# Antibody loops against a peanut cystatin domain-containing protein

Target, a cystatin domain-containing protein from Arachis hypogaea: MATPSTEIIGGWNVIKDLSSPTVTEVAIFAIEKGSTDLKLERVLHGQSQVVSGFQYLLVLSATTGNESNKYLAIVLQPANKESELIFFAPYLI

Starting antibody Fv, with heavy (HC) and light (LC) chains each numbered sequentially: VH: QVQLVESGGNVVQPGRSLRLSCTASGFTFSDYAMHWVRQAPDKGLEWVAIIRYDGSFQFYADSVKGRFTISRDNSKDTLYLQMNSLRAEDTAVYYCAKLLIFKKGLADMDVWGQGTTVTVSS VL: DIQMTQSPSTLSASVGDRVTITCRASQSIFILLAWYQQKPGKAPKLLIYKASTLQSGVPSRFSGSGSGTEFTLTISGLQPDDFATYYCQQLLLPATFGQGTKVEIK

In silico complex, binder last:
Amino acid sequence: MATPSTEIIGGWNVIKDLSSPTVTEVAIFAIEKGSTDLKLERVLHGQSQVVSGFQYLLVLSATTGNESNKYLAIVLQPANKESELIFFAPYLI
Amino acid sequence: QVQLVESGGNVVQPGRSLRLSCTASGFTFSDYAMHWVRQAPDKGLEWVAIIRYDGSFQFYADSVKGRFTISRDNSKDTLYLQMNSLRAEDTAVYYCAKLLIFKKGLADMDVWGQGTTVTVSS
Amino acid sequence: DIQMTQSPSTLSASVGDRVTITCRASQSIFILLAWYQQKPGKAPKLLIYKASTLQSGVPSRFSGSGSGTEFTLTISGLQPDDFATYYCQQLLLPATFGQGTKVEIK
Repeated sequence: MATPSTEIIGGWNVIKDLSSPTVTEVAIFAIEKGSTDLKLERVLHGQSQVVSGFQYLLVLSATTGNESNKYLAIVLQPANKESELIFFAPYLI
Repeated sequence: QVQLVESGGNVVQPGRSLRLSCTASGFTFSDYAMHWVRQAPDKGLEWVAIIRYDGSFQFYADSVKGRFTISRDNSKDTLYLQMNSLRAEDTAVYYCAKLLIFKKGLADMDVWGQGTTVTVSS
Repeated sequence: DIQMTQSPSTLSASVGDRVTITCRASQSIFILLAWYQQKPGKAPKLLIYKASTLQSGVPSRFSGSGSGTEFTLTISGLQPDDFATYYCQQLLLPATFGQGTKVEIK
């Protein structure tokens, strides 16, 4: 199982491997729950927090048609429960 | 009309326990995360805890972790804060607050109760 | 924990003034910031969330801006009802508030 980075920032760990299967699955979940017409392009930044499970904060690029935009997403992944998208919004810078 | 009413504030000795309640009306309580926030006399706001809309997730400020337990009973539209091992620094007005966004969202709180006062003194 | 520092702590102003309150985070909180107004003896009132989105029912003279670590609340054309204490709050867990800015009559 891939694990998040060990660097601590305000109780959050910066994710070093942004392309891991775990991070990619969370990113795809966020895009699918947060929109009807976006396709994930790339994870640009990620942080995780150990709670009862994990909470992920991701900066994503995603496309609609030929247009690529950035998004901020937060996903709660409770221990032994389905993940939930708790924040999704366009992110300018 | 959306309303939150706290109760259970009291004057207690250090080391004792107290349970606060917050009764909700005017909205579907089970659709929203709930928070406790406190304010010591003549001081600023201090966030205390959050509980997810279905009760499956809780998170606490370090200052209360291990001593306080947030819980909810969605069948009674009621939020609770069990406060154990109370200290003088826990003296404050305690507010319950509703998360702004239906099920989603973080810690932004749009509806607050009137507060209930807890005084911990010898 | 992410520390939130507000400035100034106290601000004196007259009706009609443009008032600016600043909030700095100890690390990036992206756009995850809310502003609250509190009057003595009352619970806080949400003004702005997501750094710049005005809450329903809040007068348009209130505006928020910023991202990352620096955020600003602006009141353009201060009214008598606006003399209060203002708090910023970062929304990541554990949530934290700034120490508050009291806006007083000059």

All structures and binding effects here are computed rather than measured.

## CDR-H2 and CDR-L1

Do HC Tyr53 to Arg, LC Phe30 to Leu and LC Leu32 to Asp together improve binding?

Prediction: No, binding is far worse, and no reliable pose emerges. Originally, HC Tyr53 meets target Glu84, while LC Phe30 and Leu32 cover a largely hydrophobic sheet including target Leu57, Leu72 and Ile74. Putting aspartate's charge there may be costly, but no swap is isolated. The starting design remains the reference, the best so far.

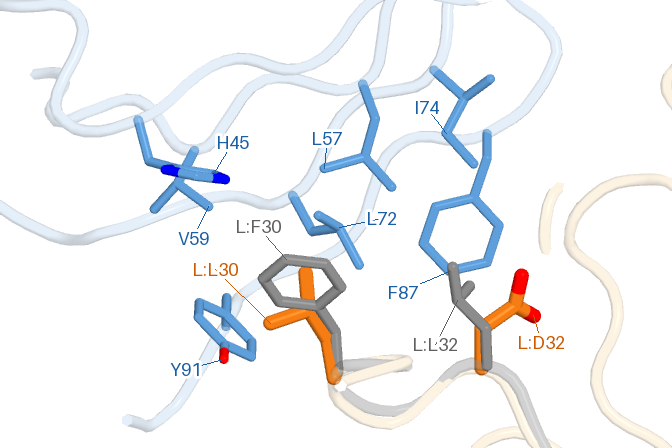
LC Phe30 to Leu and Leu32 to Asp, overlaid on the earlier pose near target Leu57, Leu72 and Phe87, with old side chains gray, new ones orange and target residues blue. Throughout, dashed lines are the polar contacts of just the one model drawn; some don't hold up in repeat predictions, and the text doesn't count them.

Should HC Tyr53 to Ser, Ser56 to Thr and Phe57 to Leu go into affinity maturation?

Prediction: No, they seem to undermine binding severely. The original residues touch target Glu84, Lys81 and the Val51/Leu76 pair, respectively. Losing two rings may remove useful surface, though the variant has no dependable pose to inspect.

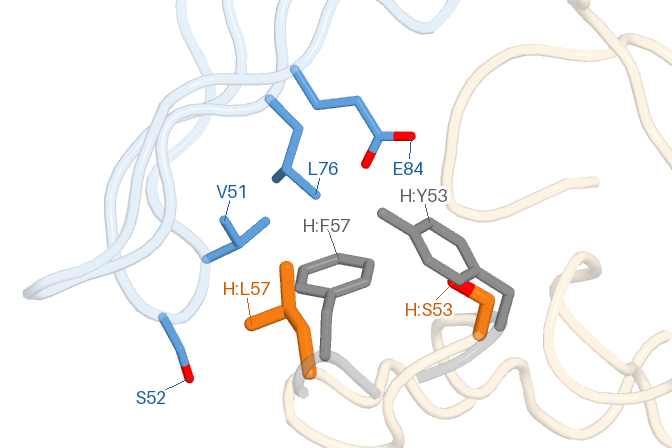
HC Phe57 to Leu and Tyr53 to Ser, overlaid on the earlier pose near target Val51, Leu76 and Glu84.

## CDR-L3 and CDR-L2

Does LC Ala95 to Tyr loosen the hold on the target?

Prediction: No, the hold becomes firmer. Neither residue makes steady target contact, but the LC Leu93 backbone gains a hydrogen bond to target Trp12. Tyrosine may act indirectly by positioning CDR-L3. The swap joins the reference.

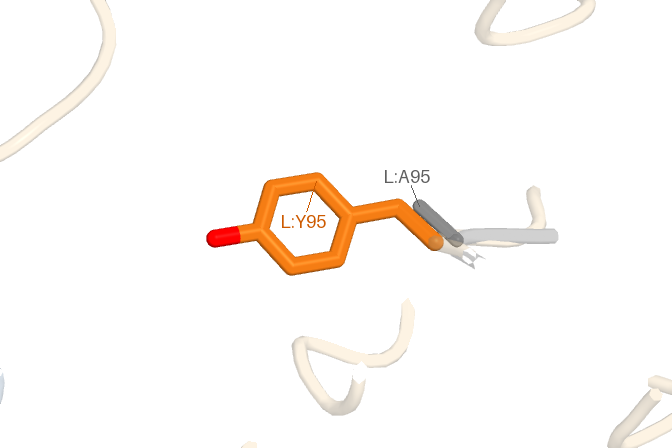
LC Ala95 to Tyr, with no target residue close enough to draw.

Does LC Lys50 to Arg make the binder stick better?

Prediction: Yes, binding improves. Lysine in CDR-L2 rests against target Phe87; arginine does too and also reaches Ala89. Its broad, flat guanidinium group may suit the aromatic neighbor. This swap is carried forward.

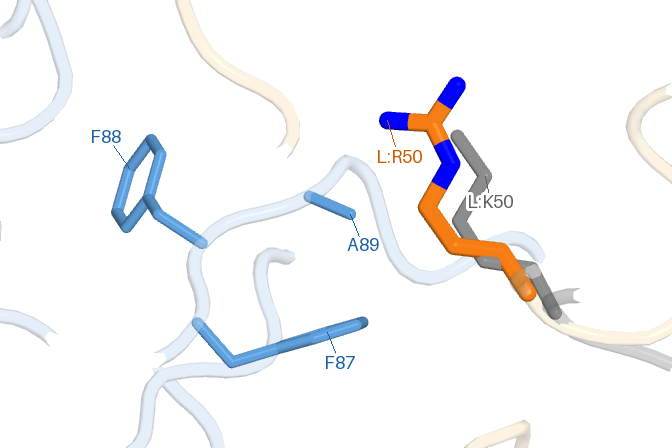
LC Lys50 to Arg beside target Phe87, Phe88 and Ala89.

Is LC Leu92 to Ala worth taking forward?

Prediction: No, it seems to weaken binding greatly. Leucine lies against target Trp12 and Leu57, whereas alanine only grazes Trp12. The pose shifts: despite new contacts elsewhere, LC Phe30 loses target His45 and Leu57, and LC Leu93 loses its bond to Trp12. A methyl group is probably too small here.

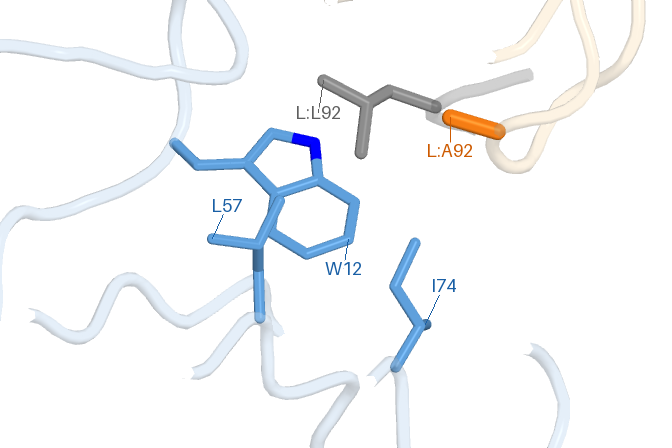
LC Leu92 to Ala near target Trp12, Leu57 and Ile74.

## Across the target's sheet and its edges

Do HC Arg52 to His, LC Phe30 to Tyr and LC Leu93 to Phe reduce the hold?

Prediction: Yes, sharply. In CDR-H2, histidine trades arginine's salt bridge with target Glu84 for a hydrogen bond and loses the bond to the Glu82 backbone. LC Tyr30 keeps the ring's contacts and adds hydrogen bonds to target His45 and Gln47, while LC Phe93 retains both backbone bonds. The lost charge pair is a plausible but unisolated cause.

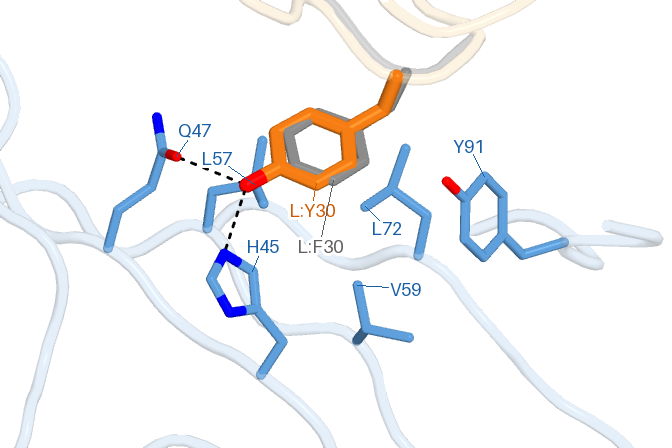
LC Phe30 to Tyr among target His45, Gln47, Leu57 and Tyr91.

Does LC Leu93 to Phe alone improve binding?

Prediction: No, binding is worse. The backbone bonds to target Trp12 and Gln49 persist, and the ring adds contact with Gln55, so the contacts do not explain the decline. This milder loss suggests that the previous trial's other swaps also contributed.

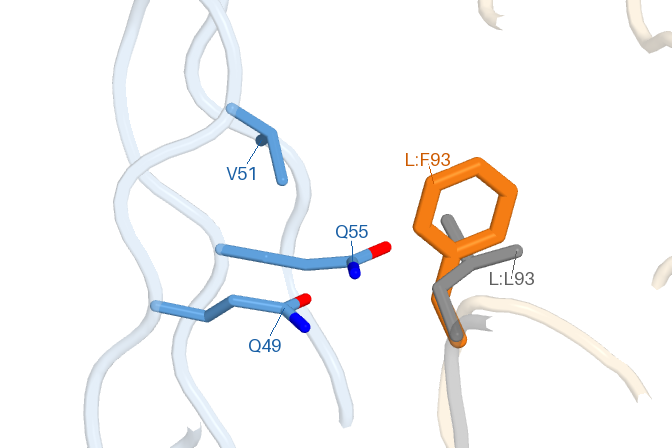
LC Leu93 to Phe near target Gln49, Val51 and Gln55.

Should HC Phe102 to Pro go into affinity maturation?

Prediction: No, it seems to undermine binding badly. Phenylalanine in CDR-H3 touches target Leu85 and Phe87, while proline has no steady contact. Other contacts rearrange, with HC Arg52 losing its bond to target Glu82. Proline's short reach and constrained backbone may both suit this loop poorly.

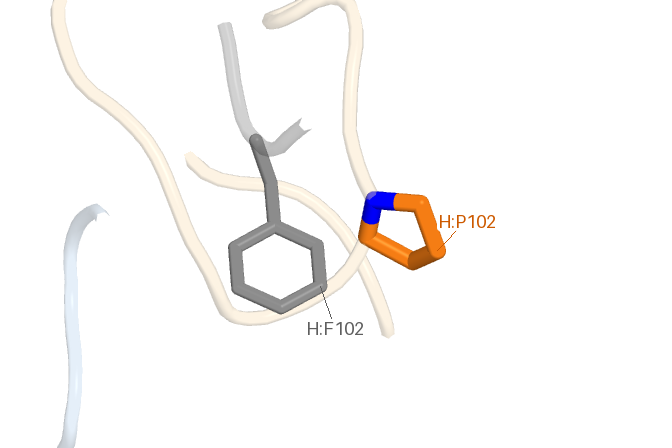
HC Phe102 to Pro, with the old binder overlaid on the new pose and no target residue close enough to draw.

Do HC Ala33 to Ser, LC Leu91 to Phe and LC Leu92 to Met weaken the hold?

Prediction: No, the hold becomes firmer. HC position 33 in CDR-H1 still makes no steady contact, LC position 91 still just brushes target Ile74, and methionine keeps leucine's contacts with target Trp12 and Leu57. HC Phe102 gains target Ile86, while LC Arg50 loses Ala89. The contacts offer no clear explanation, and no single swap can be credited. All three enter the reference.

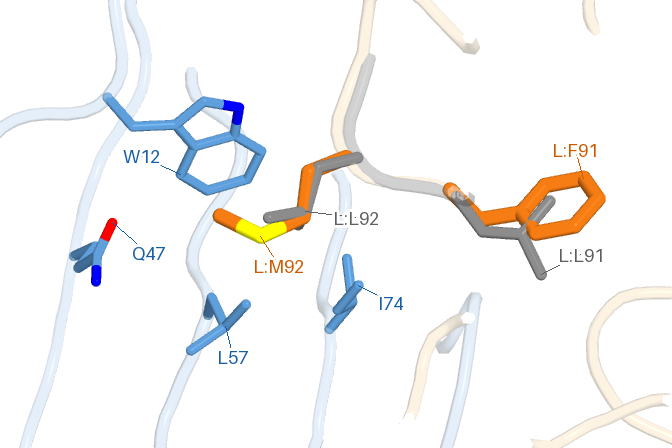
LC Leu92 to Met and Leu91 to Phe near target Trp12, Leu57 and Ile74.

Does LC Leu93 to Val make the binder stick better?

Prediction: No, binding is much worse. Both backbone bonds, to target Trp12 and Gln49, survive, so the contacts leave this unexplained. Since phenylalanine also fares worse, leucine's particular shape may support the loop.

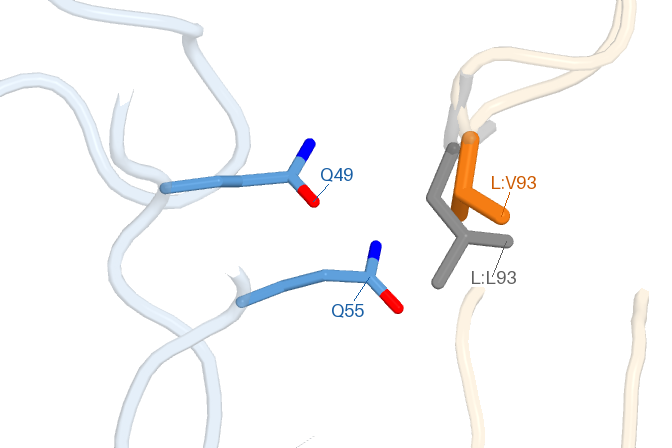
LC Leu93 to Val near target Gln49 and Gln55.

Is LC Phe30 to Met worth taking forward?

Prediction: No, it seems to cost a great deal of binding. Methionine keeps target Val59, Leu72 and Tyr91 but loses His45 and Leu57. A flexible chain apparently cannot cover this broad patch as the ring does.

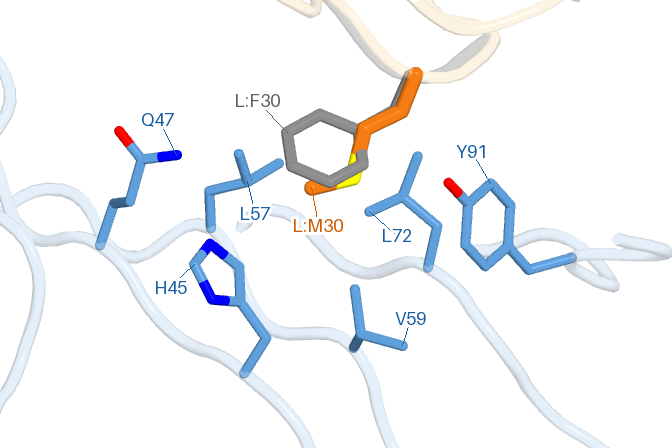
LC Phe30 to Met among target His45, Leu57, Val59, Leu72 and Tyr91.

## Heavy-chain loops and CDR-L3

Does HC Ser56 to Thr reduce the hold?

Prediction: No, the hold is about the same. Both small hydroxyl side chains touch target Lys81, and the extra methyl adds no new partner. The reference keeps serine.

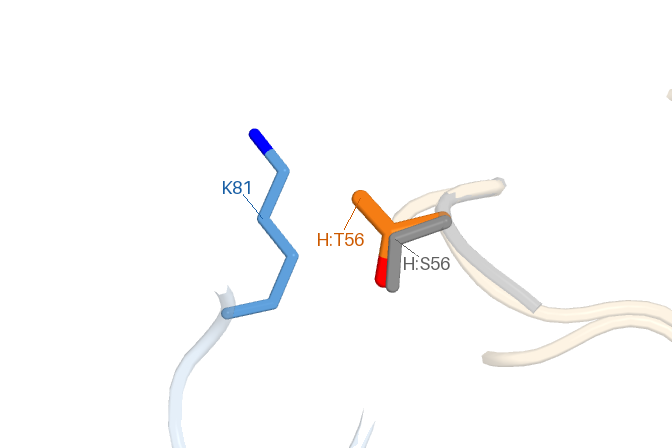
HC Ser56 to Thr beside target Lys81.

Do HC Ile101 to Met, HC Lys104 to Arg and LC Met92 to Ile improve binding?

Prediction: No, binding is far worse, with no trustworthy pose. In the reference, HC Ile101 grazes target Phe87, HC Lys104 has no steady partner, and LC Met92 meets target Trp12 and Leu57. Isoleucine's branching near the backbone might fit poorly there, but the CDR-H3 swaps could also be responsible.

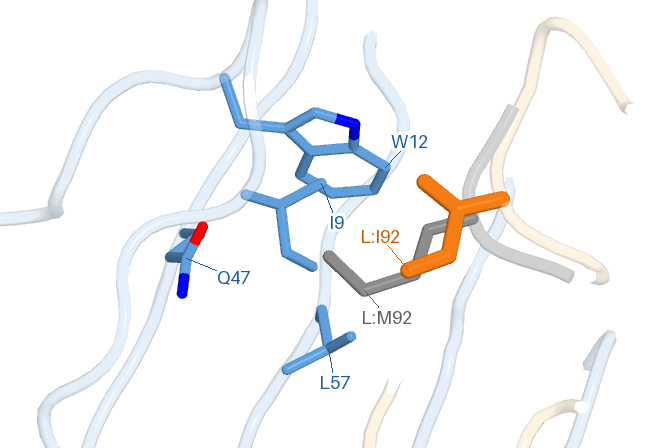
LC Met92 to Ile near target Ile9, Trp12, Gln47 and Leu57.

Should HC Phe102 to Leu go into affinity maturation?

Prediction: It is optional, as binding seems essentially unaffected. Phenylalanine now spans target Leu85 through Phe88, whereas leucine touches only Phe87. That contact may suffice in a loop free of proline's constraint. The reference keeps phenylalanine.

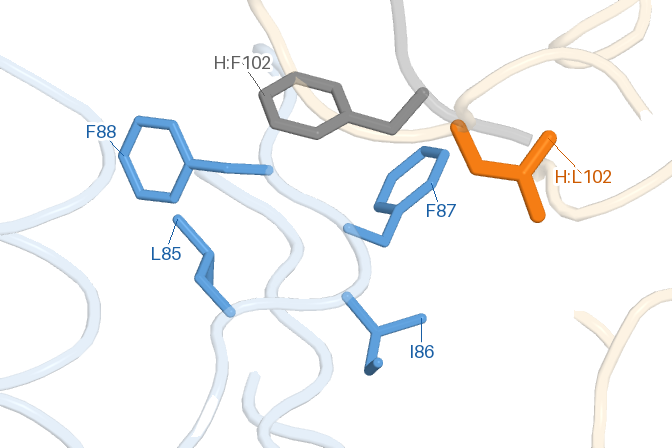
HC Phe102 to Leu beside target Leu85, Ile86, Phe87 and Phe88.

Does HC Tyr53 to Gln loosen the hold?

Prediction: No, the hold stays roughly where it was. Tyrosine leans against target Glu84, and glutamine hydrogen-bonds to it instead, apparently an even exchange. The reference is unchanged.

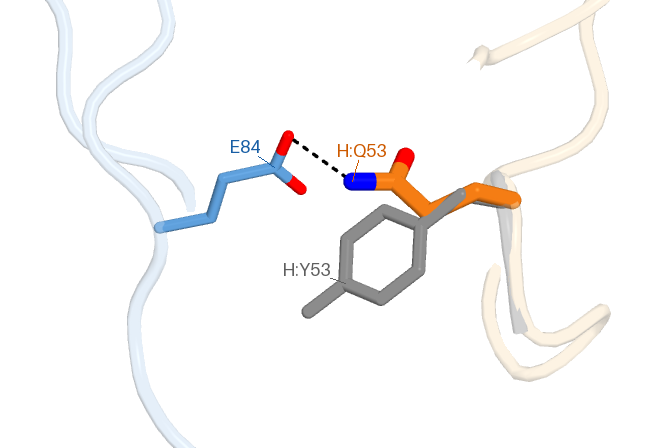
HC Tyr53 to Gln beside target Glu84.

## The whole interface

The best design carries HC Ala33 to Ser and LC Lys50 to Arg, Leu91 to Phe, Leu92 to Met and Ala95 to Tyr. It is predicted to bind far better than the start, with a confidently modelled interface.

Final sequences: VH: QVQLVESGGNVVQPGRSLRLSCTASGFTFSDYSMHWVRQAPDKGLEWVAIIRYDGSFQFYADSVKGRFTISRDNSKDTLYLQMNSLRAEDTAVYYCAKLLIFKKGLADMDVWGQGTTVTVSS VL: DIQMTQSPSTLSASVGDRVTITCRASQSIFILLAWYQQKPGKAPKLLIYRASTLQSGVPSRFSGSGSGTEFTLTISGLQPDDFATYYCQQFMLPYTFGQGTKVEIK

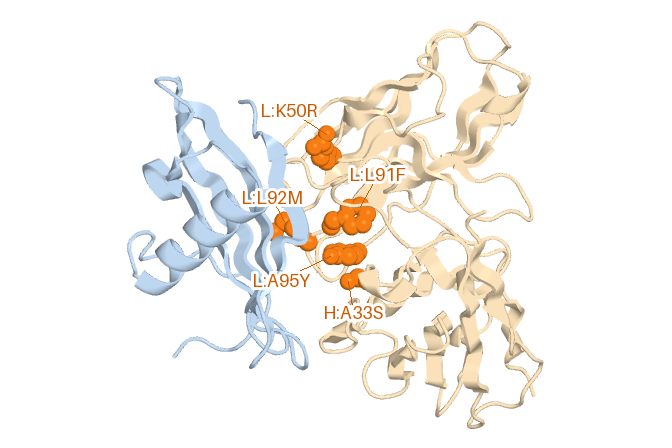
The final complex, with the target pale blue, the binder pale orange and side chains that differ from the start as orange spheres.

The predictions favor broad hydrophobic coverage of the target's sheet: phenylalanine at LC 30 over target His45, Leu57, Val59, Leu72 and Tyr91, and methionine or leucine at LC 92 against target Trp12 and Leu57. They favor leucine at LC 93, whose backbone bonds to target Trp12 and Gln49, with tyrosine nearby at LC 95. Target Phe87 is well served by arginine at LC 50 and phenylalanine or leucine at HC 102.

HC Arg52, paired with target Glu84, and the hydrophobic HC Phe57 and LC Leu32 look worth keeping, although they change only in combined swaps. HC 53 tolerates glutamine and HC 56 threonine. The predictions argue against methionine at LC 30, alanine at LC 92, valine or phenylalanine at LC 93, and proline at HC 102.